The target is an anti-sigma factor antagonist from an Acidimicrobiia bacterium.

Target sequence: MYRTDTIQLSEYEAFTVAVLKGEIDVANAVAIETKLSYAVPNTASGLIIDLSGVPFMDSSGLRLLFEVDARLRRHQQDLRLVLRKDSNLLRTLDLVHMQDVVPLFDDIASAAAADVLPADV

Starting nanobody, numbered sequentially along its chain: EVQLLESGGGLVQPGGSLRLSCAASGRTSDDILFAWFRQAPGKERELVSEIYDDGHAWYADSVKGRFTISRDNSKNTLYLQMNSLKPEDTAVYYCNALDTSGLGPVEYWGQGTLVTVSS

Predicted structure:
């Protein structure tokens, strides 16, 4: 059973940062999406989701990431992901070509510092 | 597939009000997100307001406090109440539906309704 406190929200530079812990699947994906949808103020450049504490996600988790990206793009805001180099999730994300849509970074600082403007190109 | 039909546009003086309507028809699902966009002459189309699955609303900073998005589920109709209108609000307003039920989101657009705010 996943608890709602597995999502830690903070701010870093111009981004809202969401640190997720635990598995993401059909049991919690809608609740996570809802909380993330309310978390990003209009003034932010976007959302950084830190997946370093997420050992697994299923198709519900992948749909969540695509949905969040689509909504942020409509607001002229970025979605950026943080993931360790050795994460099992890298293979999962590569299978659905997530890296073609959403940039991946090694840590929050590099994710926030990157000069990426997906809405312009 | 979804069809969207806007109405309620027109000419109004600054400080006035208008209510836009968007009737949705065709195949609809619980995973459809409704929004209003607008496009002023010579400018890019911009998101004005969006209503989420749970009824929570989002507003662009330029309209927050003046515009209200709502929906009537019994009529399958989306509304935009526009108060305290300014000349800068002059634009063609478009109803938009984003269907997120599949792995690839699909957008549907209405034809647009013109709002002119002029003294």
């Amino acid at each position: 059973m996943y608890r709602t406190d597995t999502i830690q929200l903070s701010e870093y530079e111009a981004f809202t940062v969401a640190v997720l812990k635990g598995e993401i699947d059909v049991a919690n994906a809608v609740a996570i999406e809802t909380k993330l949808s309310y978390a990003v103020p209009n003034t932010a450049s976007g959302l950084i989701i830190d997946l370093s504490g997420v050992p697994f996600m299923d198709s519900s988790g992948l749909r969540l990431l695509f949905e969040v990206d689509a909504r942020l793009r409509r607001h002229q805001q970025d979605l950026r992901l943080v993931l360790r180099k050795d994460s099992n999730l890298l293979r999962t994300l590569d299978l659905v070509h997530m890296q073609d849509v959403v940039p991946l970074f090694d840590d929050i600082a590099s994710a926030a510092a990157a000069d990426v403007l997906p809405a312009d190109v | 597939e979804v069809q969207l039909l806007e109405s309620g546009g027109g000419l109004v003086q600054p400080g006035g009000s208008l209510r836009l309507s968007c009737a949705a028809s065709g195949r609809t699902s619980d995973d459809i997100l409704f929004a209003w966009f607008r496009q002023a002459p010579g400018k890019e189309r911009e998101l004005v307001s969006e209503i989420y699955d749970d009824g929570h609303a989002w507003y662009a900073d330029s309209v927050k406090g003046r515009f209200t998005i709502s929906r009537d589920n019994s009529k399958n109709t989306l509304y935009l109440q526009m108060n305290s209108l300014k000349p800068e609000d002059t634009a063609v307003y478009y109803c938009n539906a984003l269907d997120t039920s599949g792995l690839g989101p699909v957008e549907y657009w209405g034809q647009g309704t013109l709002v002119t705010v002029s003294s």

All structures and binding outcomes described here came from computation, and none was measured.

The first variant combined Trp58Tyr in CDR2 with Thr100Ile in CDR3, and predicted affinity decreased. Trp58 had hydrogen-bonded to target Asn42 and rested against His75, while Thr100 lay against target Glu67. The variant could not be placed reliably on the target, leaving the cause unclear, and the starting design remained the template for further swaps.

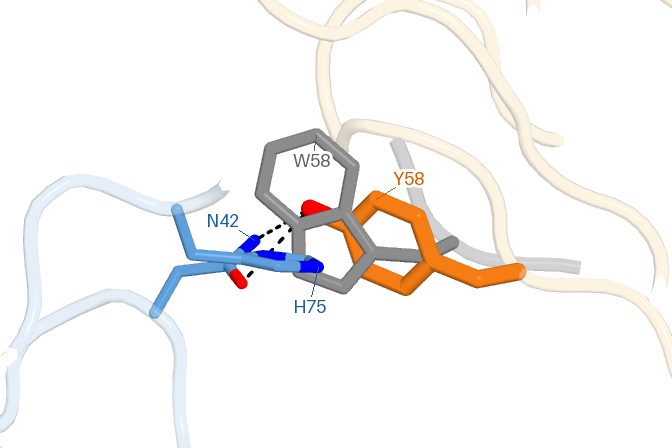
Trp58Tyr beside target Asn42 and His75, with the old side chain gray, the new one orange and target residues blue. Dashes in these pictures mark polar contacts in a single prediction; only those that persist from model to model count as bonds in the text.

Tyr59Thr in CDR2 came with Asn96Arg, Gly102Leu and Leu103Pro in CDR3, and the predicted effect was negative. Asn96 had hydrogen-bonded to target Arg74 and Leu103 had leaned on target Arg63; the other two were marginal. No dependable complex emerged, but an arginine facing Arg74 could have been repelled, and proline may have distorted the loop.

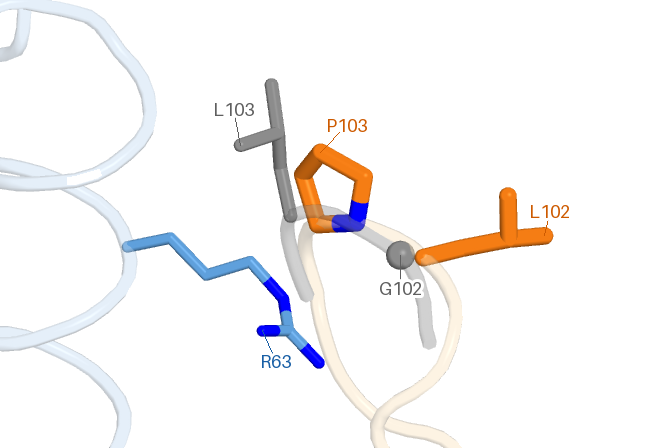
Leu103Pro and Gly102Leu near target Arg63, overlaid on the earlier pose.

With Tyr52Gln and Trp58Ser, both in CDR2, predicted affinity decreased. The old rings had covered target Ser37, Asn42 and His75. The new binding geometry was uncertain, though smaller polar side chains would plausibly have buried less of that surface.

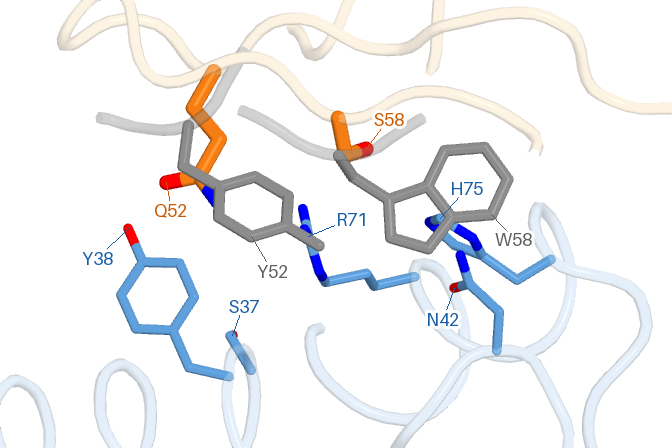
Tyr52Gln and Trp58Ser with target Ser37, Tyr38, Asn42, Arg71 and His75.

Pairing Asp54Glu in CDR2 with Leu98Tyr in CDR3 had a negative predicted effect. Asp54 had hydrogen-bonded to target Tyr38, and Leu98 had lain against target Arg74. Both replacements were larger and may have fitted poorly, but the modelled complex was too uncertain to tell.

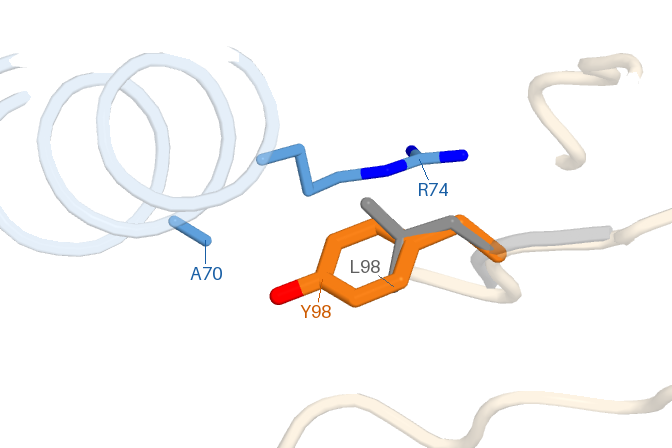
Leu98Tyr near target Ala70 and Arg74, overlaid on the earlier pose.

Asp53Ala in CDR2 and Ser101Thr in CDR3 left predicted affinity about unchanged, and the template was kept. Asp53 had formed a salt bridge with target Arg71 but also sat near the like-charged Glu67, while Ser101 only grazed target Arg63. Removing an attraction and a repulsion together may have balanced out, although the variant's placement was unresolved.

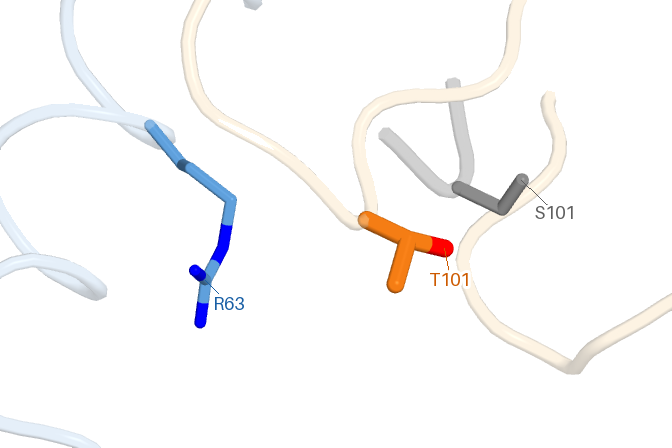
Ser101Thr beside target Arg63.

For Leu98Gly and Ser101Gly, the predicted effect was negative. Glycine removed the side chain that had rested on target Arg74 and the one that had brushed Arg63. No trustworthy arrangement was found, so lost packing and a floppier CDR3 were only possible explanations.

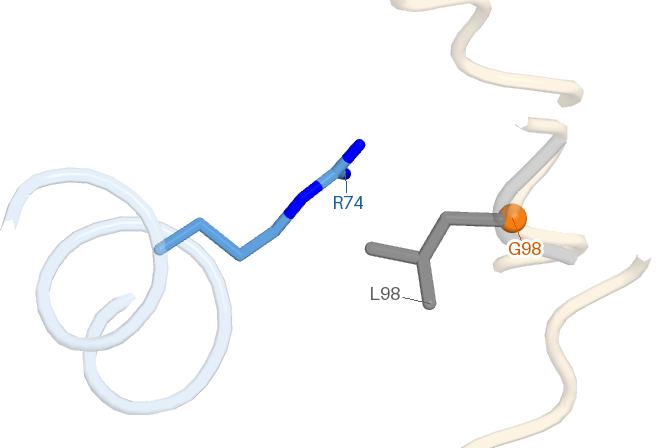
Leu98Gly beside target Arg74, overlaid on the earlier pose.

Leu33Asp in CDR1 was combined with His56Arg in CDR2, and predicted affinity increased. Leu33 had simply lain against target Arg71, whereas the aspartate formed a salt bridge with it. His56 had rested on target Tyr38; the arginine made a salt bridge with target Glu33 and a hydrogen bond to Ser37, despite approaching the positive Arg71.

Elsewhere, binder Asp31 gained a salt bridge with target Arg63 and binder Glu50 settled against target His75, while binder Asp54 lost its bond to target Tyr38. Better charge matching probably helped, though the two swaps could not be judged separately. This variant became the template.

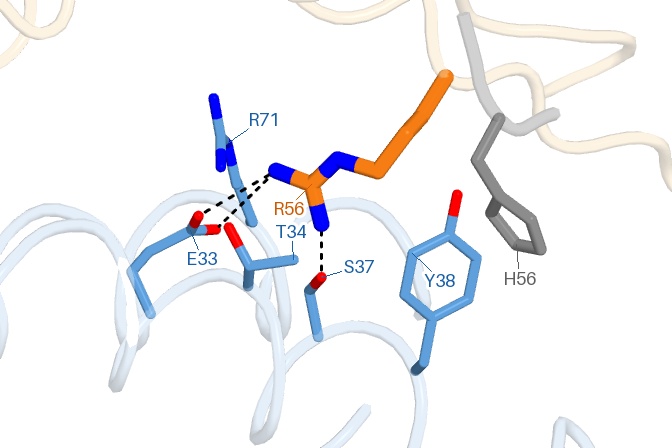
His56Arg among target Glu33, Thr34, Ser37, Tyr38 and Arg71.

Asp33Ser with Tyr52Leu had a roughly neutral predicted effect, and neither was carried forward. Serine traded the salt bridge with target Arg71 for hydrogen bonds to Arg74, one involving backbone. Leucine lay against target Arg71, as Tyr52 did in this template. Binder Asp31 and Arg56 also lost their salt bridges, so the new hydrogen bonds may have offset the missing charge pairs.

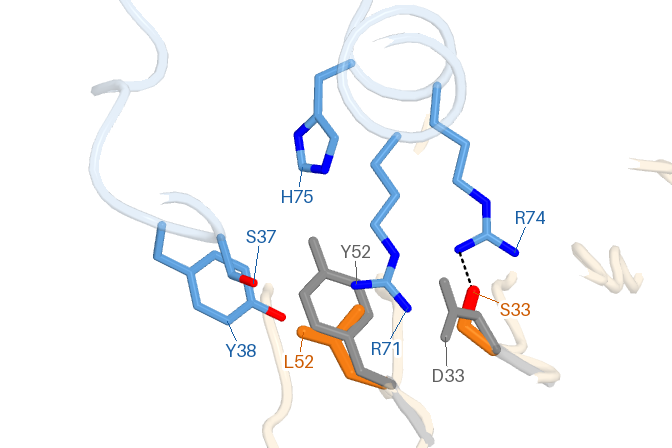
Asp33Ser and Tyr52Leu with target Ser37, Tyr38, Arg71, Arg74 and His75.

When Asp31Lys in CDR1 accompanied Leu103Val, predicted affinity decreased. Lysine gave up the salt bridge with target Arg63 and only skimmed that residue and Glu67. Leu103 had spanned target Leu62, Arg63 and Phe66, but the shorter valine reached just Phe66. Either the charge reversal or the thinner packing could have been responsible.

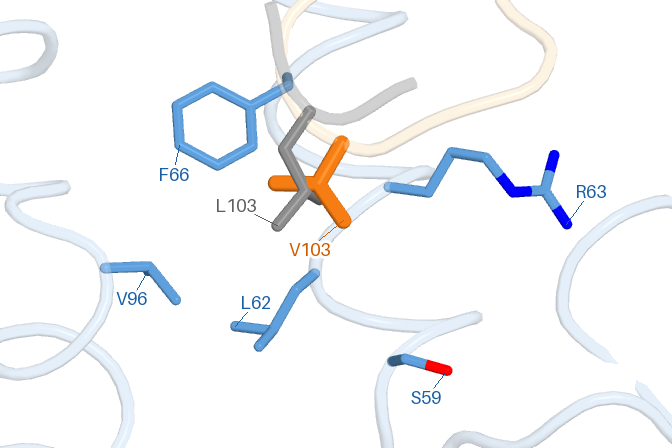
Leu103Val facing target Ser59, Leu62, Arg63, Phe66 and Val96.

Tyr59Gly and Thr100Asp together had a strongly negative predicted effect. Tyr59 had hardly reached target Asn42, but Thr100 had sat against target Glu67, where an aspartate would bring two acids together. Glycine might also have loosened the strand after the CDR2 turn. With no credible complex, both ideas remained inferences.

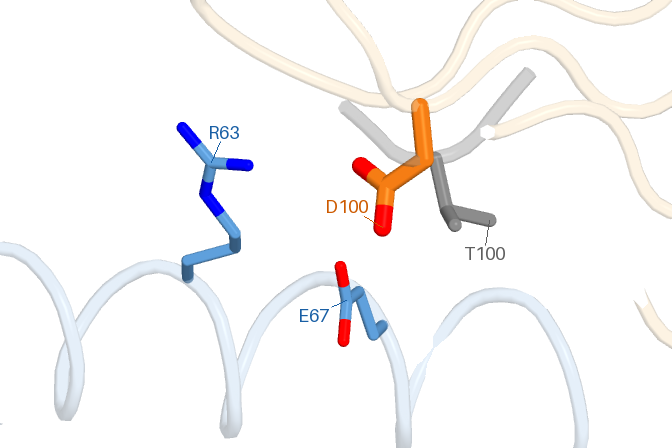
Thr100Asp near target Arg63 and Glu67.

Glu50Thr, Asp54Ser and Arg56Phe in CDR2 were joined by Leu103Asp, and predicted affinity decreased sharply. Asp54 had no lasting contact by then, but Glu50 had bonded to target Arg74 and His75, and Arg56 to target Glu33 and Ser37. The variant had no well-defined binding mode. It had probably lost those charge pairs while presenting an acid to the greasy target residues Leu62 and Phe66.

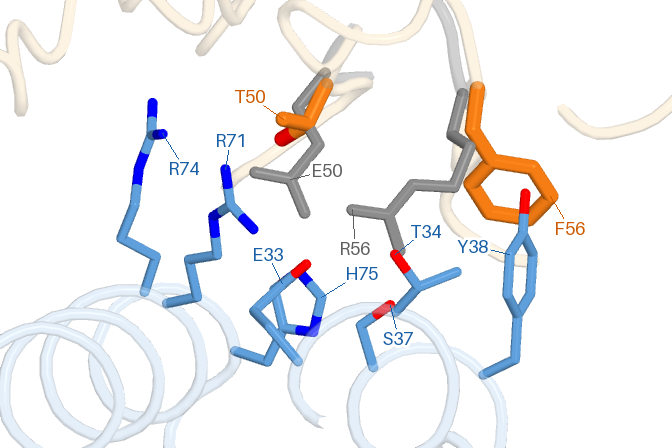
Arg56Phe and Glu50Thr near target Glu33, Ser37, Arg74 and His75, overlaid on the earlier pose.

The swaps Asn96Leu and Leu103Val produced a large decrease in predicted affinity. Leucine's side chain could not replace the hydrogen bond from Asn96 to target Arg74, and valine had already fallen short of target Leu62 and Arg63. This variant's position was unreliable, but its steeper decline than with the earlier valine hinted that Asn96 mattered.

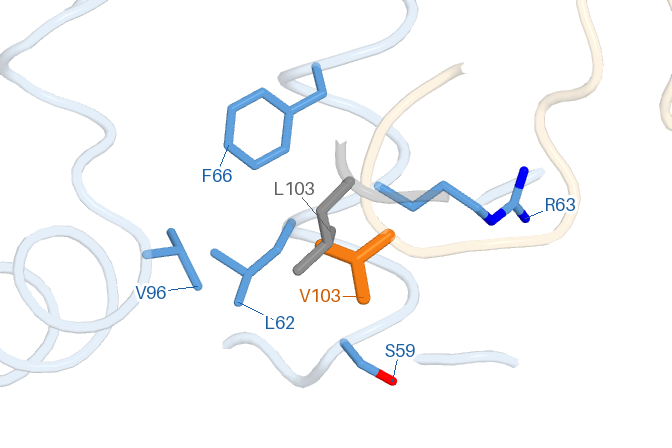
Leu103Val with target Ser59, Leu62, Arg63, Phe66 and Val96.

Ala35Asp at the end of CDR1, with Thr100Gly, Gly102Glu and Leu103Phe, had a strongly negative predicted effect. Ala35 and Gly102 had been at the fringes of target Arg74 and Arg63, respectively, while Thr100 and Leu103 had supplied real packing. Acids near those arginines did not rescue the combination, and without a reliable complex the loss could not be traced to one swap.

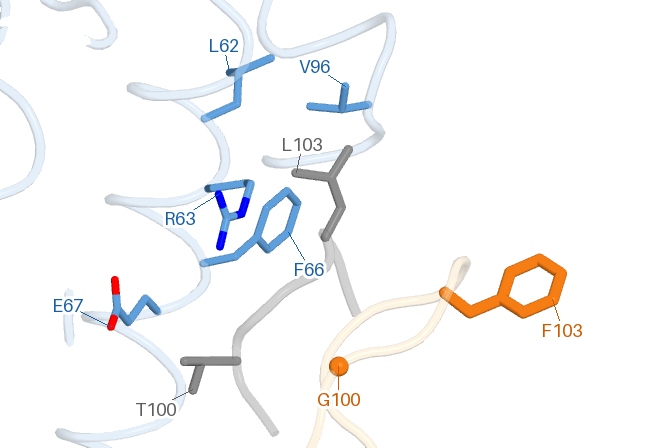
Leu103Phe and Thr100Gly near target Leu62, Arg63, Phe66, Glu67 and Val96, overlaid on the earlier pose.

With Trp58Phe in CDR2 and Gly104Val in CDR3, predicted affinity increased. Phenylalanine kept none of the tryptophan's steady contacts with target Asn42 and His75. Valine, however, settled against target Phe66, where glycine had offered nothing. Binder Thr100 also gained a backbone hydrogen bond to target Arg63, and binder Asp53 no longer crowded target Glu67. Added nonpolar burial was a plausible reason, though the valine was never tested alone. Both swaps entered the template.

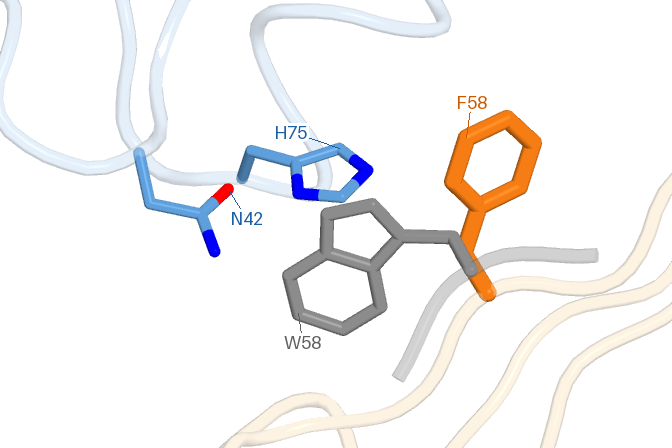
Trp58Phe beside target Asn42 and His75.

The predicted effect of Ser101Leu with Leu103Ile was negative. Residue 101 went from a glancing contact with target Arg63 to a backbone hydrogen bond. In this template Leu103 touched target Leu62, Arg63, Phe66 and Val96; isoleucine kept Leu62 and Phe66 and picked up Ser59, but lost Arg63 and Val96. Since the two isomers are similarly hydrophobic, this suggested that shape mattered here.

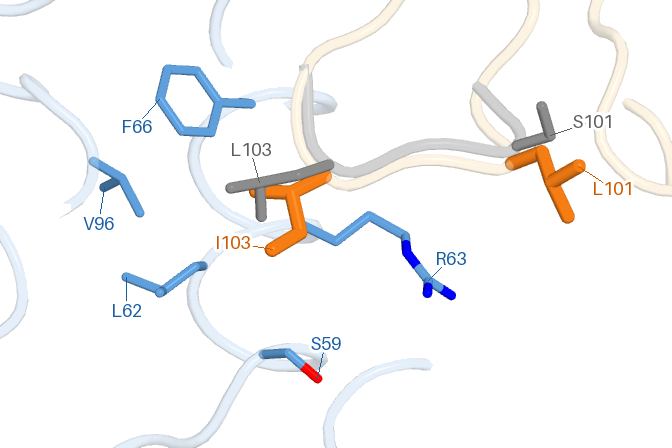
Leu103Ile and Ser101Leu with target Ser59, Leu62, Arg63, Phe66 and Val96.

Gly102Ala and Leu103His brought a steep decrease in predicted affinity. Alanine lost the glycine's faint contact with target Arg63, and histidine retained only Phe66 from the patch that leucine had covered. A flat, polar ring was probably a poor match for that largely nonpolar surface.

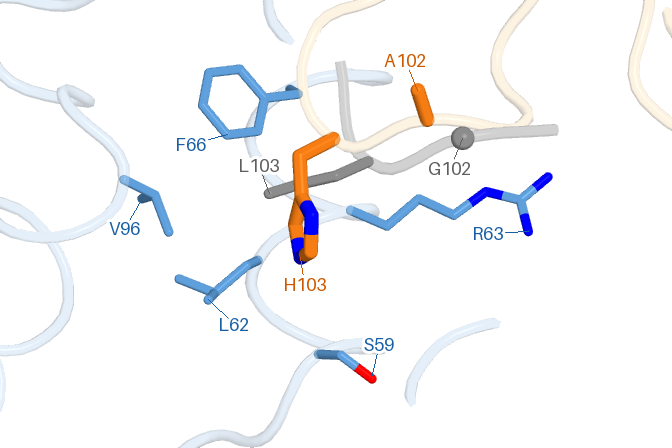
Leu103His and Gly102Ala with target Ser59, Leu62, Arg63, Phe66 and Val96.

Another variant carried Glu50Leu, Tyr52Arg, Ser101Asp and Leu103Lys, and its predicted effect was strongly negative. It removed the acid that had paired with target Arg74, put an arginine where tyrosine had met target Arg71, and replaced the leucine beside target Arg63 and Phe66 with a positive charge. Ser101 had been peripheral. Repulsion from the target's arginines seemed likely, but the geometry was too doubtful to confirm it.

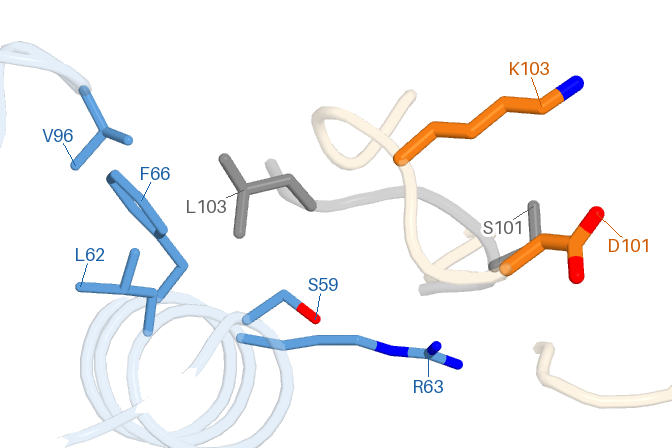
Leu103Lys and Ser101Asp near target Ser59, Leu62, Arg63, Phe66 and Val96, overlaid on the earlier pose.

Tyr52Leu and Ala57Ile in CDR2 came with Thr100Ile and Glu107Asp in CDR3, and predicted affinity increased. Leu52 touched target Arg71 more lightly than tyrosine had. Ile100 stayed against target Glu67 but lost the backbone bond to Arg63, and positions 57 and 107 had no lasting target contact before or after.

The swapped residues' contacts therefore did not explain the gain. It may have been indirect, since binder Asp53 recovered its salt bridge with target Arg71 and binder Phe58 came to rest on target His75. Tyr52Leu had earlier appeared in a neutral variant and Thr100Ile in an unfavorable one, so neither could be credited alone. All four swaps passed into the template.

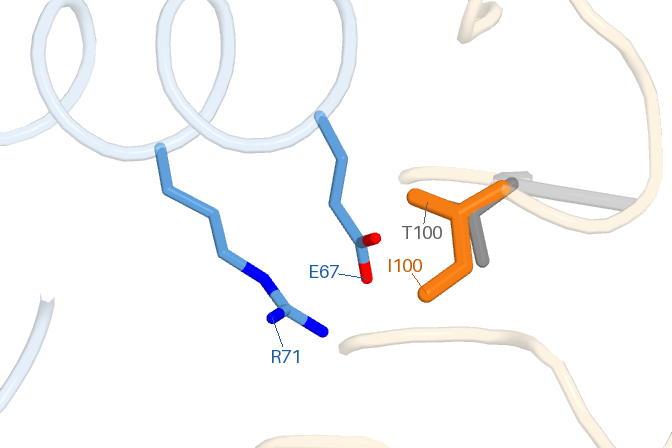
Thr100Ile with target Glu67 and Arg71.

Ser101Ala and Pro105Asn, both in CDR3, caused a large decrease in predicted affinity. Ala101 made a backbone hydrogen bond to target Arg63, which serine had only brushed. Pro105 had lain across target Phe66 and Ala70, whereas asparagine kept only Ala70. Binder Val104 also left target Phe66, and framework Phe37 left target Arg74, suggesting that the proline had helped hold the loop in place.

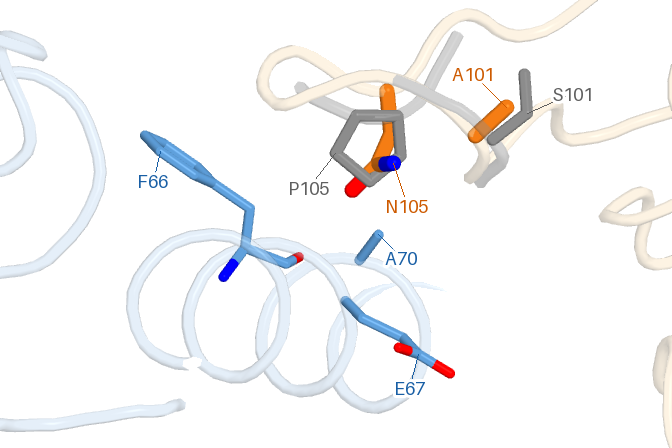
Pro105Asn and Ser101Ala near target Phe66, Glu67 and Ala70.

The best design overall was thus the template carrying Leu33Asp, Tyr52Leu, His56Arg, Ala57Ile, Trp58Phe, Thr100Ile, Gly104Val and Glu107Asp. Its predicted affinity was far above that of the start, and its interface was modelled with confidence.

Final sequence: EVQLLESGGGLVQPGGSLRLSCAASGRTSDDIDFAWFRQAPGKERELVSEILDDGRIFYADSVKGRFTISRDNSKNTLYLQMNSLKPEDTAVYYCNALDISGLVPVDYWGQGTLVTVSS

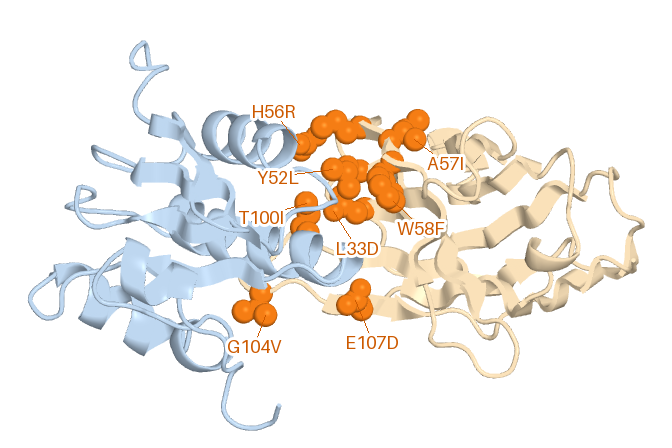
The final complex, with the target pale blue, the binder pale orange and side chains that differ from the start as orange spheres.

The predictions favored a binder that met this mostly helical site with matched charges in one region and nonpolar side chains in another. Target Arg74 was held by the acid of binder Glu50 and the amide of Asn96, with Phe37 and Leu98 alongside. Target Arg71 paired with binder Asp33 and Asp53, although variants lacking either aspartate held level. Binder Arg56 supplied a long, positive side chain for target Glu33, Ser37 and Tyr38, while binder Leu47, Glu50 and Phe58 surrounded target His75.

In CDR3, the predictions favored leucine at 103 for target Leu62, Arg63, Phe66 and Val96, compact nonpolar Val104 and Pro105 over target Phe66, and an uncharged residue at 100 against target Glu67. Every variant that replaced Leu103 fared worse, even with valine or isoleucine, as did those replacing Glu50, Asn96, Leu98 or Pro105, though each included other swaps. The changes to avoid, on these predictions, were positive charges aimed at the target's arginines, an acid against its Glu67, and polar or differently shaped side chains on the patch around its Phe66.